# Design review of a minibinder against a ubiquinone biosynthesis O-methyltransferase

The target is a bacterial ubiquinone biosynthesis O-methyltransferase, or possibly one domain of it. Its binding site combines helices and loops, with methionine and phenylalanine side chains lying among polar and acidic ones.

Target sequence: MDNNKVEELAFRIVGDMGGAFTMALGYIGDRLGIFKAMEGAGLLTSLELAEKTKLNERYVREWAKAMVAAEYLDYDPSSDRYIMTDEQACVLANEDSQMFVGGAFHFTTPTILNVRKIMDAFRNGGGISYSDIGEEIPEAIERFFRPGYVHFLAMDWLNTVPGLTVKLEEGVNIADIGCGCGQSSVAIAKAFPKSKVLGIDYHGSSIDRAKKLAASNGLTNIEFLEAFASAIPEKNFYDLICTLDCIHDMADPLSTLKVIREALTDNGTLFWSEPNASDNPLDCRNPVGKTFSSLSPFHCLTVSLAHCGSGLGTIIGESGARKLAEEAGYSCFEKLSIENPFNQFFALRR

Starting binder, 87 residues: GKEERHKLYSSGFFKFQFYINQQRLNGDIDDPETRRQTREEIRKMNETLEELGFPLITYEDFLEFVDSPAALRRFKRRIREHIARTS

Computed backbone of the complex, before any changes:
């Protein structure tokens, strides 16, 4: 019996418990507009904050103390006042910041509330379909990935594929499979107005949101299709197809990759993103790997199994992705040199 | 090596792009303190570009990058092509 190992695990679990409650309070701060109310407001007492947000002062006071303990807010003990600094606001309140993480709060708490349904899946197999996982989950996913799509997808990530952004600037056909609520599709269409973008997702309410997003941006070079990936119209047609954080959720990833291969032009590129973690669980002993490994039974695995799928889970790794690409018949598989804490990226050629 | 150059590029550009994005949202290019901060950020980026063996940028280049996301994207493309050629 190694007492140090026992103590280390016990304290790690205490830290995890603090993280869980902090994320839940972050969800409250995000969804009730408390973080946004503090942006630029300077030093506030808990009473002033409660009045500004029209919330109960006793709960706001407890919330504020917990946020200071989490270092999400600063506190001035001489005046008993709380402040969100400009730096904290970039992370917690400003939706347009490249460092915004409000989507993480919005996603995490509602996902964990499915724990009792996931217990049923542990006993009986099967899963929870995307339609049944919770109506706020698609929006939360949108908010989680939006900073990357808005600030980096067209600006940096697609630039890593040699010659690609020149083609996109000149005008080509593009498909975004698993487009969700359309943030990636809209980001591409905005950046490359001469190109034509087709977003495809089977989730009808997500497609409805995607259409509204494109319309609100005045875009004329983008369309959306509520369908499975197998219904992608055209063969040998798209110079770029994107699959962003979606292949691992699919019932039949190999079949999808084969359909994509047929839809690409001879010089077309599949731009494919997955969680930035190893398929070896010992290599996942870090914050990102821990997050994606623990998330998988609540979302990625259960959605796949609800459709009688392969059950790849959240983490397929570079080696798993390469193997799938080879089985699907792609001639080239490249892991792209993109620094990103959450995702790794691959370029495949027909 | 090539991997070290890509990491230098990525780290330098993440910070530089963050500053550009802040100027797009809240910047006042006529403010003297903003001008001073901008010159310092350009100097930092130029240290990275010099280490990569790539031509330096001017204040006018910076203003173009704030005004045009496409110009910044094309600039980044040129640097990535440079790293590929010189590695």
């Amino acid at each position: 019996m190694d007492n140090n190992k026992v103590e280390e695990l016990a304290f790690r679990i205490v830290g995890d418990m603090g993280g869980a409650f902090t994320m839940a309070l972050g969800y409250i701060g995000d969804r009730l507009g408390i973080f946004k109310a503090m942006e630029g407001a300077g030093l506030l007492t808990s009473l002033e904050l409660a009045e500004k947000t029209k919330l109960n002062e006793r709960y706001v006071r407890e919330w504020a103390k917990a946020m200071v303990a989490a270092e999400y807010l600063d506190y001035d003990p001489s005046s008993d006042r709380y402040i969100m600094t400009d730096e904290q606001a970039c992370v917690l309140a400003n939706e347009d910041s490249q460092m915004f993480v409000g989507g993480a709060f919005h996603f995490t708490t509602p996902t964990i509330l499915n724990v009792r349904k996931i217990m049923d899946a542990f006993r009986n197999g099967g899963g929870i379909s995307y339609s049944d996982i919770g109506e706020e989950i698609p929006e939360a996913i949108e908010r989680f990935f939006r900073p990357g799509y808005v600030h980096f997808l067209a600006m940096d990530w697609l630039n890593t594929v040699p010659g690609l952004t020149v083609k996109l600037e000149e005008g080509v056909n593009i498909a975004d499979i698993g487009c969700g609520c359309g943030q990636s599709s809209v980001a591409i269409a905005k950046a490359f107005p001469k190109s034509k973008v087709l977003g495809i997702d089977y989730h009808g309410s997500s497609i409805d949101r995607a259409k509204k997003l494109a319309a609100s941006n005045g875009l004329t070079n983008i369309e959306f299709l509520e369908a499975f990936a197998s219904a992608i119209p055209e063969k040998n047609f798209y110079d770029l197809i994107c699959t962003l954080d979606c292949i691992h959720d699919m019932a039949d990833p190999l079949s999808t990759l084969k359909v994509i291969r047929e839809a690409l032009t001879d010089n077309g590129t599949l731009f494919w993103s997955e969680p930035n973690a190893s398929d070896n669980p010992l290599d996942c002993r870090n914050p990102v790997g821990k997050t994606f490994s623990s998330l998988s039974p609540f979302h990625c695995l259960t959605v796949s199994l609800a459709h009688c799928g392969s059950g790849l889970g959240t983490i397929i790794g570079e080696s798993g992705a390469r193997k799938l690409a080879e089985e699907a018949g792609y001639s080239c598989f490249e892991k792209l040199s993109i620094e990103n804490p959450f995702n790794q990226f691959f370029a495949l050629r027909r | 090596g090539k991997e070290e150059r890509h990491k230098l590029y990525s780290s330098g550009f993440f910070k530089f792009q963050f500053y550009i994005n802040q100027q797009r949202l809240n910047g006042d290019i006529d403010d003297p303190e903003t001008r001073r901060q901008t010159r310092e950020e350009i100097r930092k980026m130029n240290e990275t570009l010099e280490e990569l063996g790539f031509p330096l940028i001017t204040y006018e280049d910076f203003l173009e990058f704030v005004d045009s996301p496409a110009a910044l994207r094309r600039f980044k493309r040129r640097i990535r092509e440079h790293i590929a050629r010189t590695s």

All structures and outcomes here are model predictions, and experiments might show something different.

The starting binder meets the target with two helices. Helix 1 runs past the target's Gln98, Met99, His151 and Phe152, and also reaches the loop carrying Ser337 and Glu339. Helix 4 covers the target's Met155 and Asn159 and presents arginines to Glu169. Both helices contact the target's Asp156. Each round mutates the baseline, meaning the best binder so far.

Round 1. Threonine goes in place of Phe14, a helix 1 residue that rests against the target's Met99 and Phe152 and makes a backbone hydrogen bond to Gln98. There is reason to expect that this leaves binding about as strong as before, and the baseline stays. Thr14 only grazes Gln98 and Met99, and the binder's Tyr9 loses its hydrogen bond to the target's Asp156. The contacts do not explain why these losses cost so little.

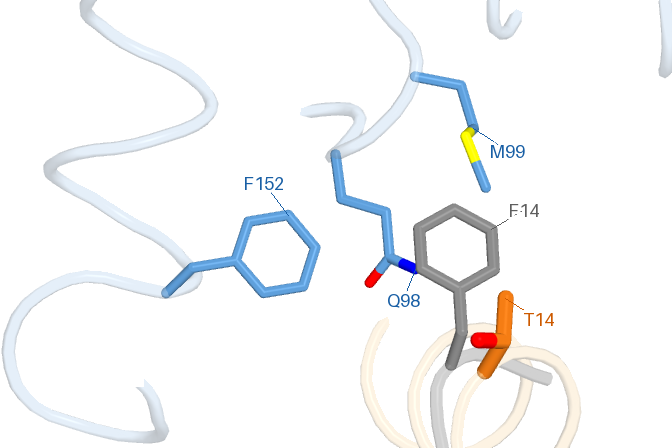
Threonine (orange) in place of Phe14 (gray), with the target's Gln98, Met99 and Phe152 in blue. Each close-up shows one of several predicted models, with close polar atoms joined by dashes; only those that persist from model to model count as bonds in the text.

Round 2. Methionine goes in place of Gln17, which from helix 1 hydrogen-bonds to the backbone of the target's His151 and leans on Phe152. As a result, much predicted affinity is lost. The variant has no reliable placement on the target, so its contacts are unknown. Methionine is similar in length but lacks the amide, which suggests that polarity matters here.

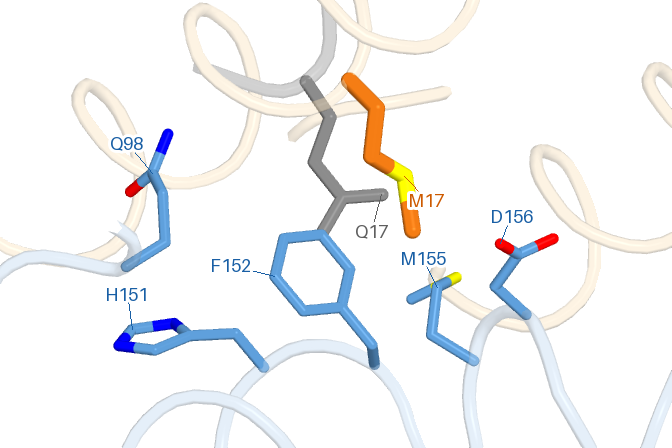
Methionine in place of Gln17, with the target's Gln98, His151 and Phe152.

Round 3. Isoleucine goes in place of Pro69, a helix 4 residue that just brushes the target's Met155. The binder bearing it is predicted to engage the target far less tightly than the baseline does. No dependable bound structure emerges. So light a contact cannot explain the loss, though proline's rigid backbone may help position the helix.

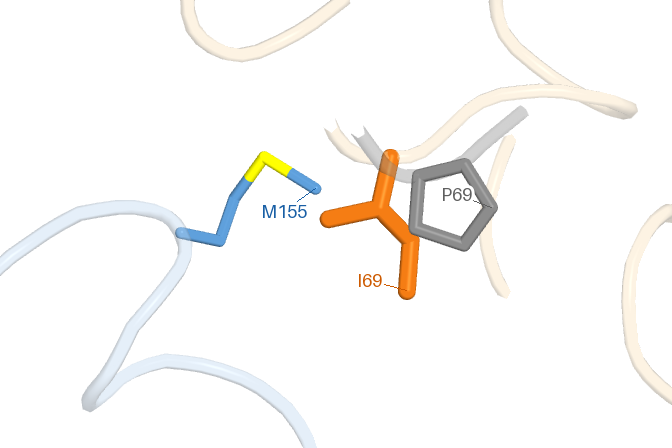
Isoleucine in place of Pro69, with the target's Met155.

Round 4. Helix 1 takes tyrosine in place of His6, which lies against the target's Ser337, and valine in place of Lys15, which has no lasting target contact. There is reason to expect that the pair makes binding stronger, and both mutations enter the baseline. Tyr6 only skims Ser337, and Val15 stays clear of the target. The binder also loses hydrogen bonds from Tyr9 to the target's Asp156 and from Arg80 to the Ser337 backbone. These contacts do not account for the gain, and neither mutation can be credited alone.

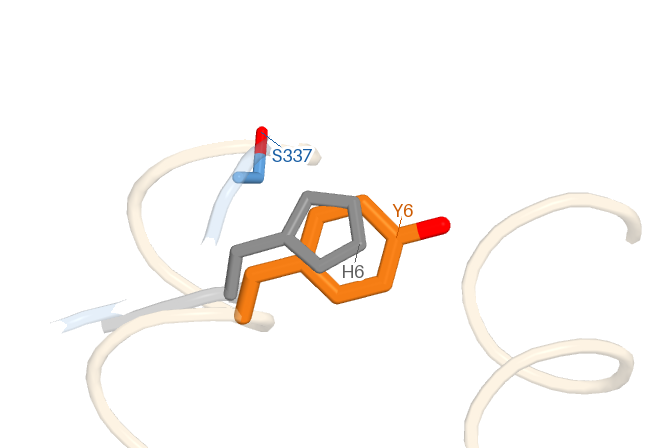
Tyrosine in place of His6, with the target's Ser337.

Round 5. Tyrosine goes in place of Lys76, which from helix 4 presses on the target's Met155 and forms a salt bridge with Asp156. Predicted affinity is gained as a result, and Tyr76 joins the baseline. It keeps the Met155 contact without the salt bridge. The binder's Tyr9 now rests on Asp156 and recovers its hydrogen bond there, Tyr6 settles against the target's Ser337, and Gln17 loses its bond to the target's His151. An aromatic ring may suit the methionine surface, and removing lysine may free Asp156 for other partners.

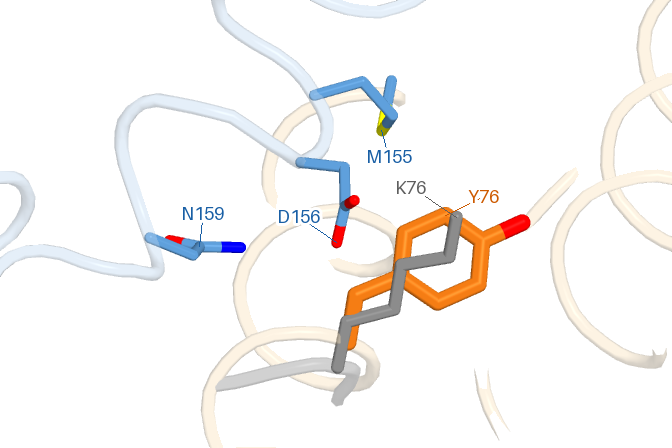
Tyrosine in place of Lys76, with the target's Met155, Asp156 and Asn159.

Round 6. Tyrosine goes in place of Gln17, now in only light contact with the target's Gln98, His151, Phe152 and Met155. This binder is expected to hold the target much less tightly than the baseline does. It cannot be placed with confidence, perhaps because the ring is too bulky for the space among those residues.

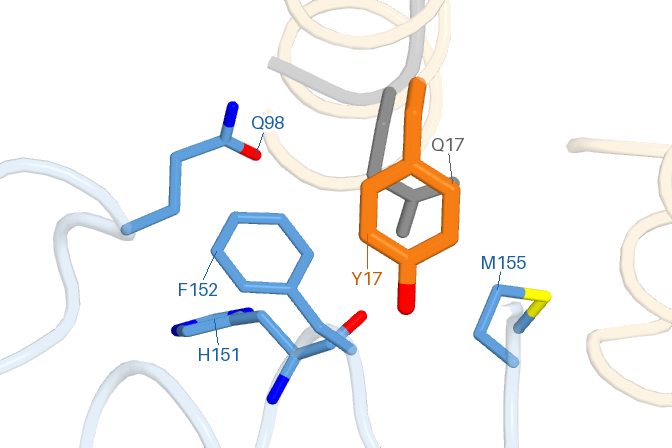
Tyrosine in place of Gln17, overlaid on the earlier design's pose, with the target's Gln98, His151, Phe152 and Met155.

Round 7. Isoleucine goes in place of Arg77 on helix 4. The arginine lies along the target's Asn159, hydrogen-bonds to Thr165 and forms a salt bridge with Glu169. There is reason to expect much weaker binding. Ile77 touches Asn159 and Thr165 but can make neither polar interaction, which probably explains the loss. A new contact between the binder's Phe13 and the target's Met155 does not compensate.

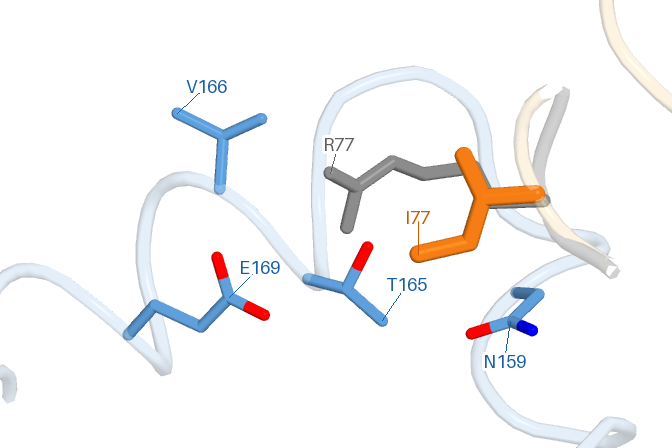
Isoleucine in place of Arg77, with the target's Asn159, Thr165 and Glu169.

Round 8. Valines go in place of both Arg73 and Tyr76 on helix 4. Both old residues touch the target's Met155, and Arg73 also contacts Phe192, pairs with Glu169 and bonds through its backbone to Asn159. The result is a large loss of predicted affinity. Val73 loses the salt bridge, keeps the other contacts and adds the target's Thr165, while Val76 leaves Met155 for Asp156 and Asn159. Either the missing charge or the missing ring could be responsible.

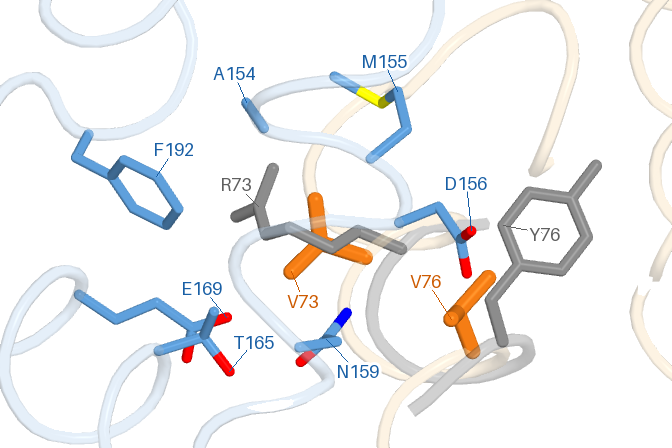
Valines in place of Arg73 and Tyr76, with the target's Met155, Asp156, Asn159, Glu169 and Phe192.

Round 9. Leucine goes in place of Tyr9, the helix 1 residue that rests on the target's Asp156 and hydrogen-bonds to it. The binder bearing leucine is modelled as engaging far less tightly than the baseline. Leu9 makes no persistent contact, the binder's Phe13 moves from the target's Phe152 and Asp156 to Met155, and the binder's Phe18 loses its backbone bond to the target's Gln98. Tyr9's hydrogen bond disappears without a net penalty in rounds 1 and 4, so the ring's support for nearby packing may matter more.

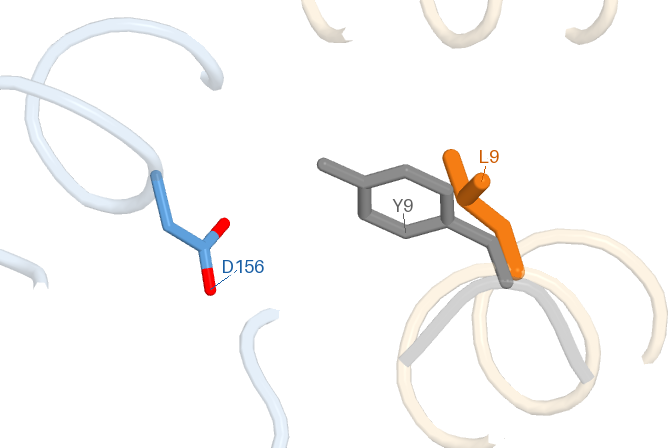
Leucine in place of Tyr9, with the target's Asp156.

Round 10. Tryptophan goes in place of Tyr9, and glutamate in place of Arg80 on helix 4. In this baseline both old residues engage the target's Asp156, Arg80 through a salt bridge. Arg80 also touches the target's Asn159 and Thr160 and again bonds to the Ser337 backbone. There is reason to expect that the pair weakens binding greatly. No trustworthy complex results. Glutamate may repel Asp156 and tryptophan may crowd it, but their effects cannot be separated.

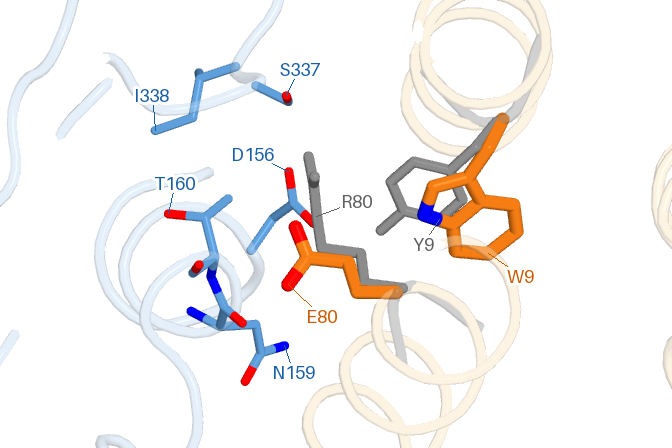
Tryptophan in place of Tyr9 and glutamate in place of Arg80, overlaid on the earlier design's pose, with the target's Asp156, Asn159, Thr160 and Ser337.

Round 11. Arginine goes in place of Gln17, which lightly touches the target's Gln98, His151, Phe152 and Met155. Computed affinity falls sharply as a result. Arg17 makes only glancing contacts, trading Phe152 for Val150, and the binder's Leu25 meets the target's Asp96. Together with the methionine and tyrosine results, this suggests that the position favors a neutral, polar side chain of modest size.

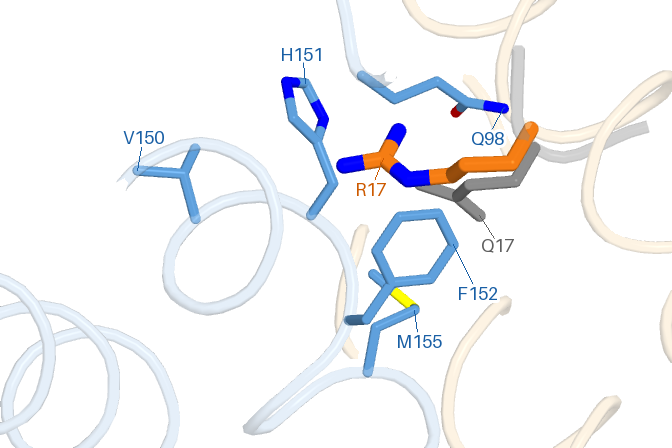
Arginine in place of Gln17, with the target's Gln98, Val150, His151, Phe152 and Met155.

Round 12. Tyrosine goes in place of Ser10, which sits on helix 1 against the target's Glu339. This binder is predicted to engage far less tightly than the baseline. Its position on the target is uncertain, and a plausible reading is that a large ring cannot fit beside that loop.

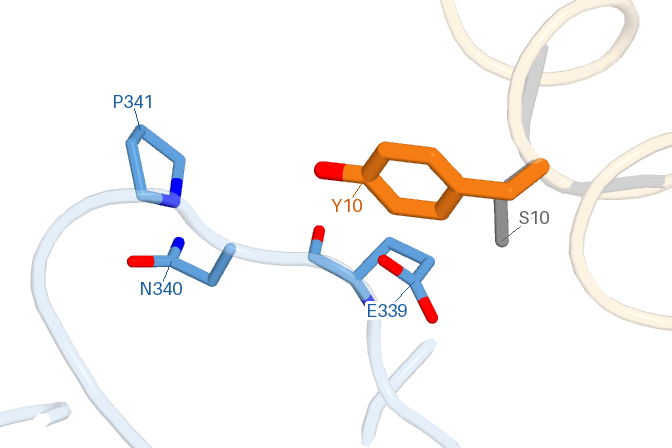
Tyrosine in place of Ser10, overlaid on the earlier design's pose, with the target's Glu339, Asn340 and Pro341.

Round 13. Tyrosine goes in place of Arg80, the partner of the target's Asp156, Asn159, Thr160 and Ser337. There is reason to expect that this makes binding much weaker. Tyr80 retains Asn159 and Thr160, but loses Ser337 and offers Asp156 a hydrogen bond instead of a salt bridge. The binder's Tyr9 comes away from Asp156, and Phe13 from the target's Phe152. Lost charge and disturbed helix 1 packing may both contribute.

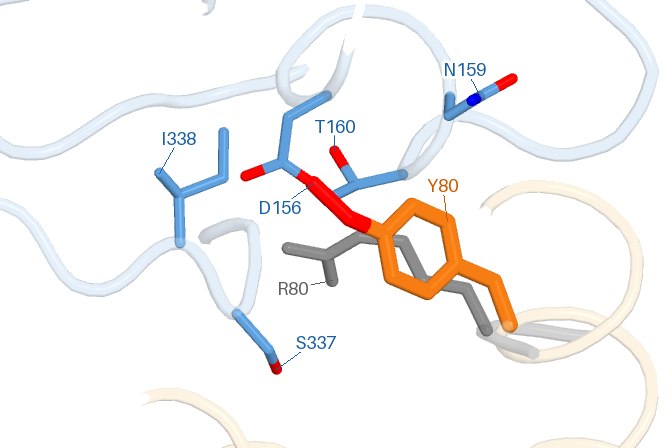
Tyrosine in place of Arg80, with the target's Asp156, Asn159, Thr160 and Ser337.

Round 14. Isoleucine goes in place of Phe18, a helix 1 residue that covers the target's Cys90 and Gln98 and has a backbone hydrogen bond to the latter. As a result, a great deal of predicted affinity is lost. Ile18 finds no stable contact, and the binder shifts on the target. The shorter, branched side chain probably cannot anchor this end of the helix as the ring does.

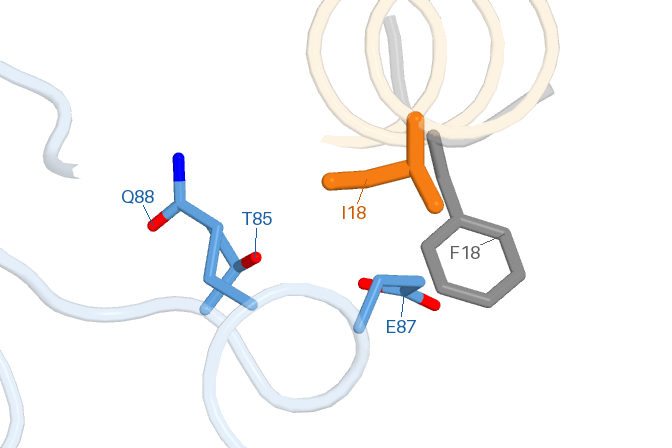
Isoleucine in place of Phe18, with the earlier binder overlaid on the variant's pose beside the target's Thr85, Glu87 and Gln88.

Round 15. Valine goes in place of Arg73 alone, which contacts the target's Met155, Asn159, Glu169 and Phe192. The binder bearing it is expected to engage much less tightly than the baseline. Val73 adds contacts with the target's Ala154 and Thr165 but gives up the Glu169 salt bridge, and the binder's Tyr6, Lys7 and Tyr9 also lose interactions. This mutation is thus damaging even without Val76, and nonpolar contact seems a poor substitute for the charge pair.

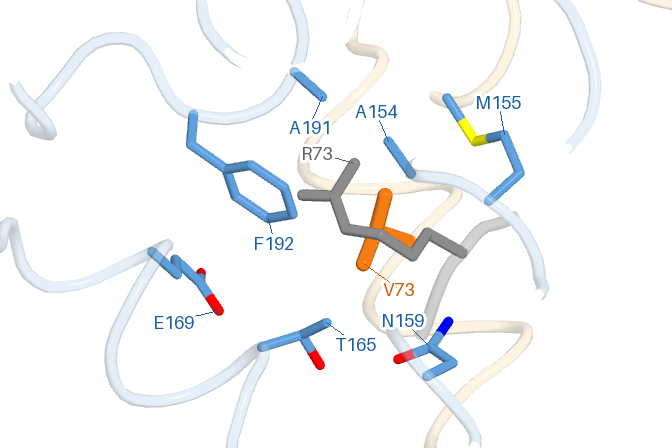
Valine in place of Arg73, with the target's Ala154, Met155, Thr165, Glu169 and Phe192.

Round 16. Methionine goes in place of Phe13, which lies on helix 1 against the target's Phe152 and Asp156. There is reason to expect stronger binding, and Met13 enters the baseline. It keeps both contacts, while the binder's Gln17 settles onto Phe152. The flexible side chain may fit this space better than a rigid ring does.

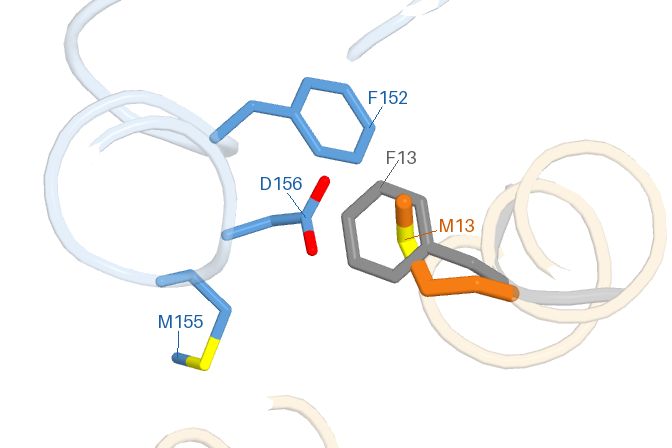
Methionine in place of Phe13, with the target's Phe152, Met155 and Asp156.

Round 17. Asparagine goes in place of Arg80, which still pairs with the target's Asp156 and reaches Asn159, Thr160 and Ser337. Predicted affinity drops steeply as a result. Asn80 only brushes Asp156, Asn159 and Thr160. Read alongside the tyrosine and glutamate variants, this suggests that the position needs both reach and positive charge.

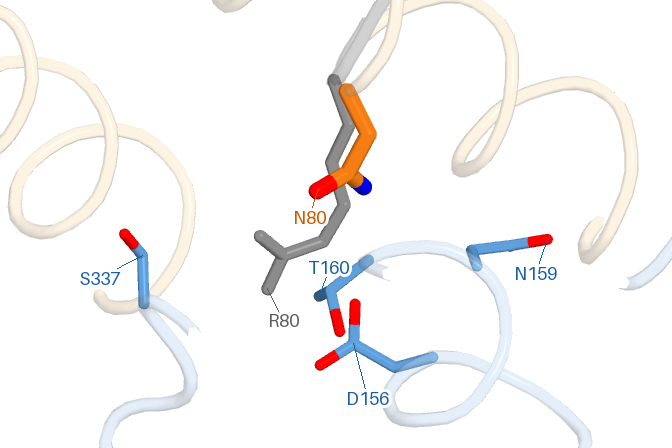
Asparagine in place of Arg80, with the target's Asp156, Asn159, Thr160 and Ser337.

The best design overall is the baseline from round 16. It carries Tyr6, Met13, Val15 and Tyr76, and is predicted to bind far better than the starting binder, with a confidently modelled interface.

Final sequence: GKEERYKLYSSGMFVFQFYINQQRLNGDIDDPETRRQTREEIRKMNETLEELGFPLITYEDFLEFVDSPAALRRFYRRIREHIARTS

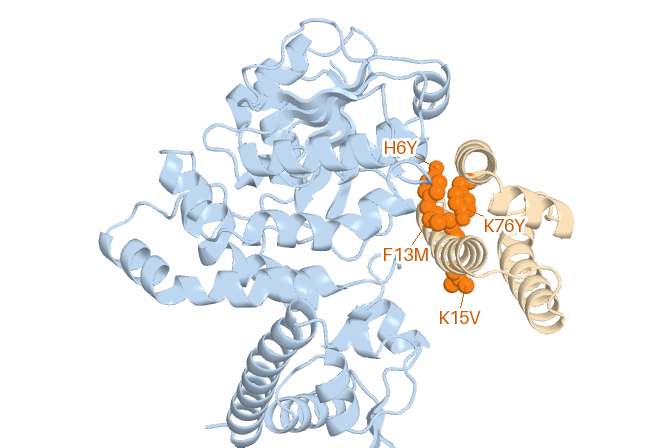
The final complex, with the target in pale blue, the binder in pale orange and the side chains that differ from the start as orange spheres.

On helix 4, the predictions favor long, positive side chains facing the target's acids: Arg73 and Arg77 at Glu169, and Arg80 at Asp156. Position 76 is the exception, where tyrosine against the target's Met155 does better than a salt-bridging lysine. Pro69 is worth keeping despite its slight contact.

On helix 1, they favor aromatic rings in Tyr9, beside the target's Asp156, and Phe18, on its Cys90, Gln98 and Met99. Between these they favor a small Ser10, a flexible Met13 against the target's Phe152, and a neutral, polar Gln17. Tyr6 and Val15 are supported only as a pair, and position 14 tolerates threonine. The predictions argue against adding bulk at binder positions 10 and 17, putting branched aliphatic side chains at 9 and 18, and giving up the positive charge at 73, 77 or 80.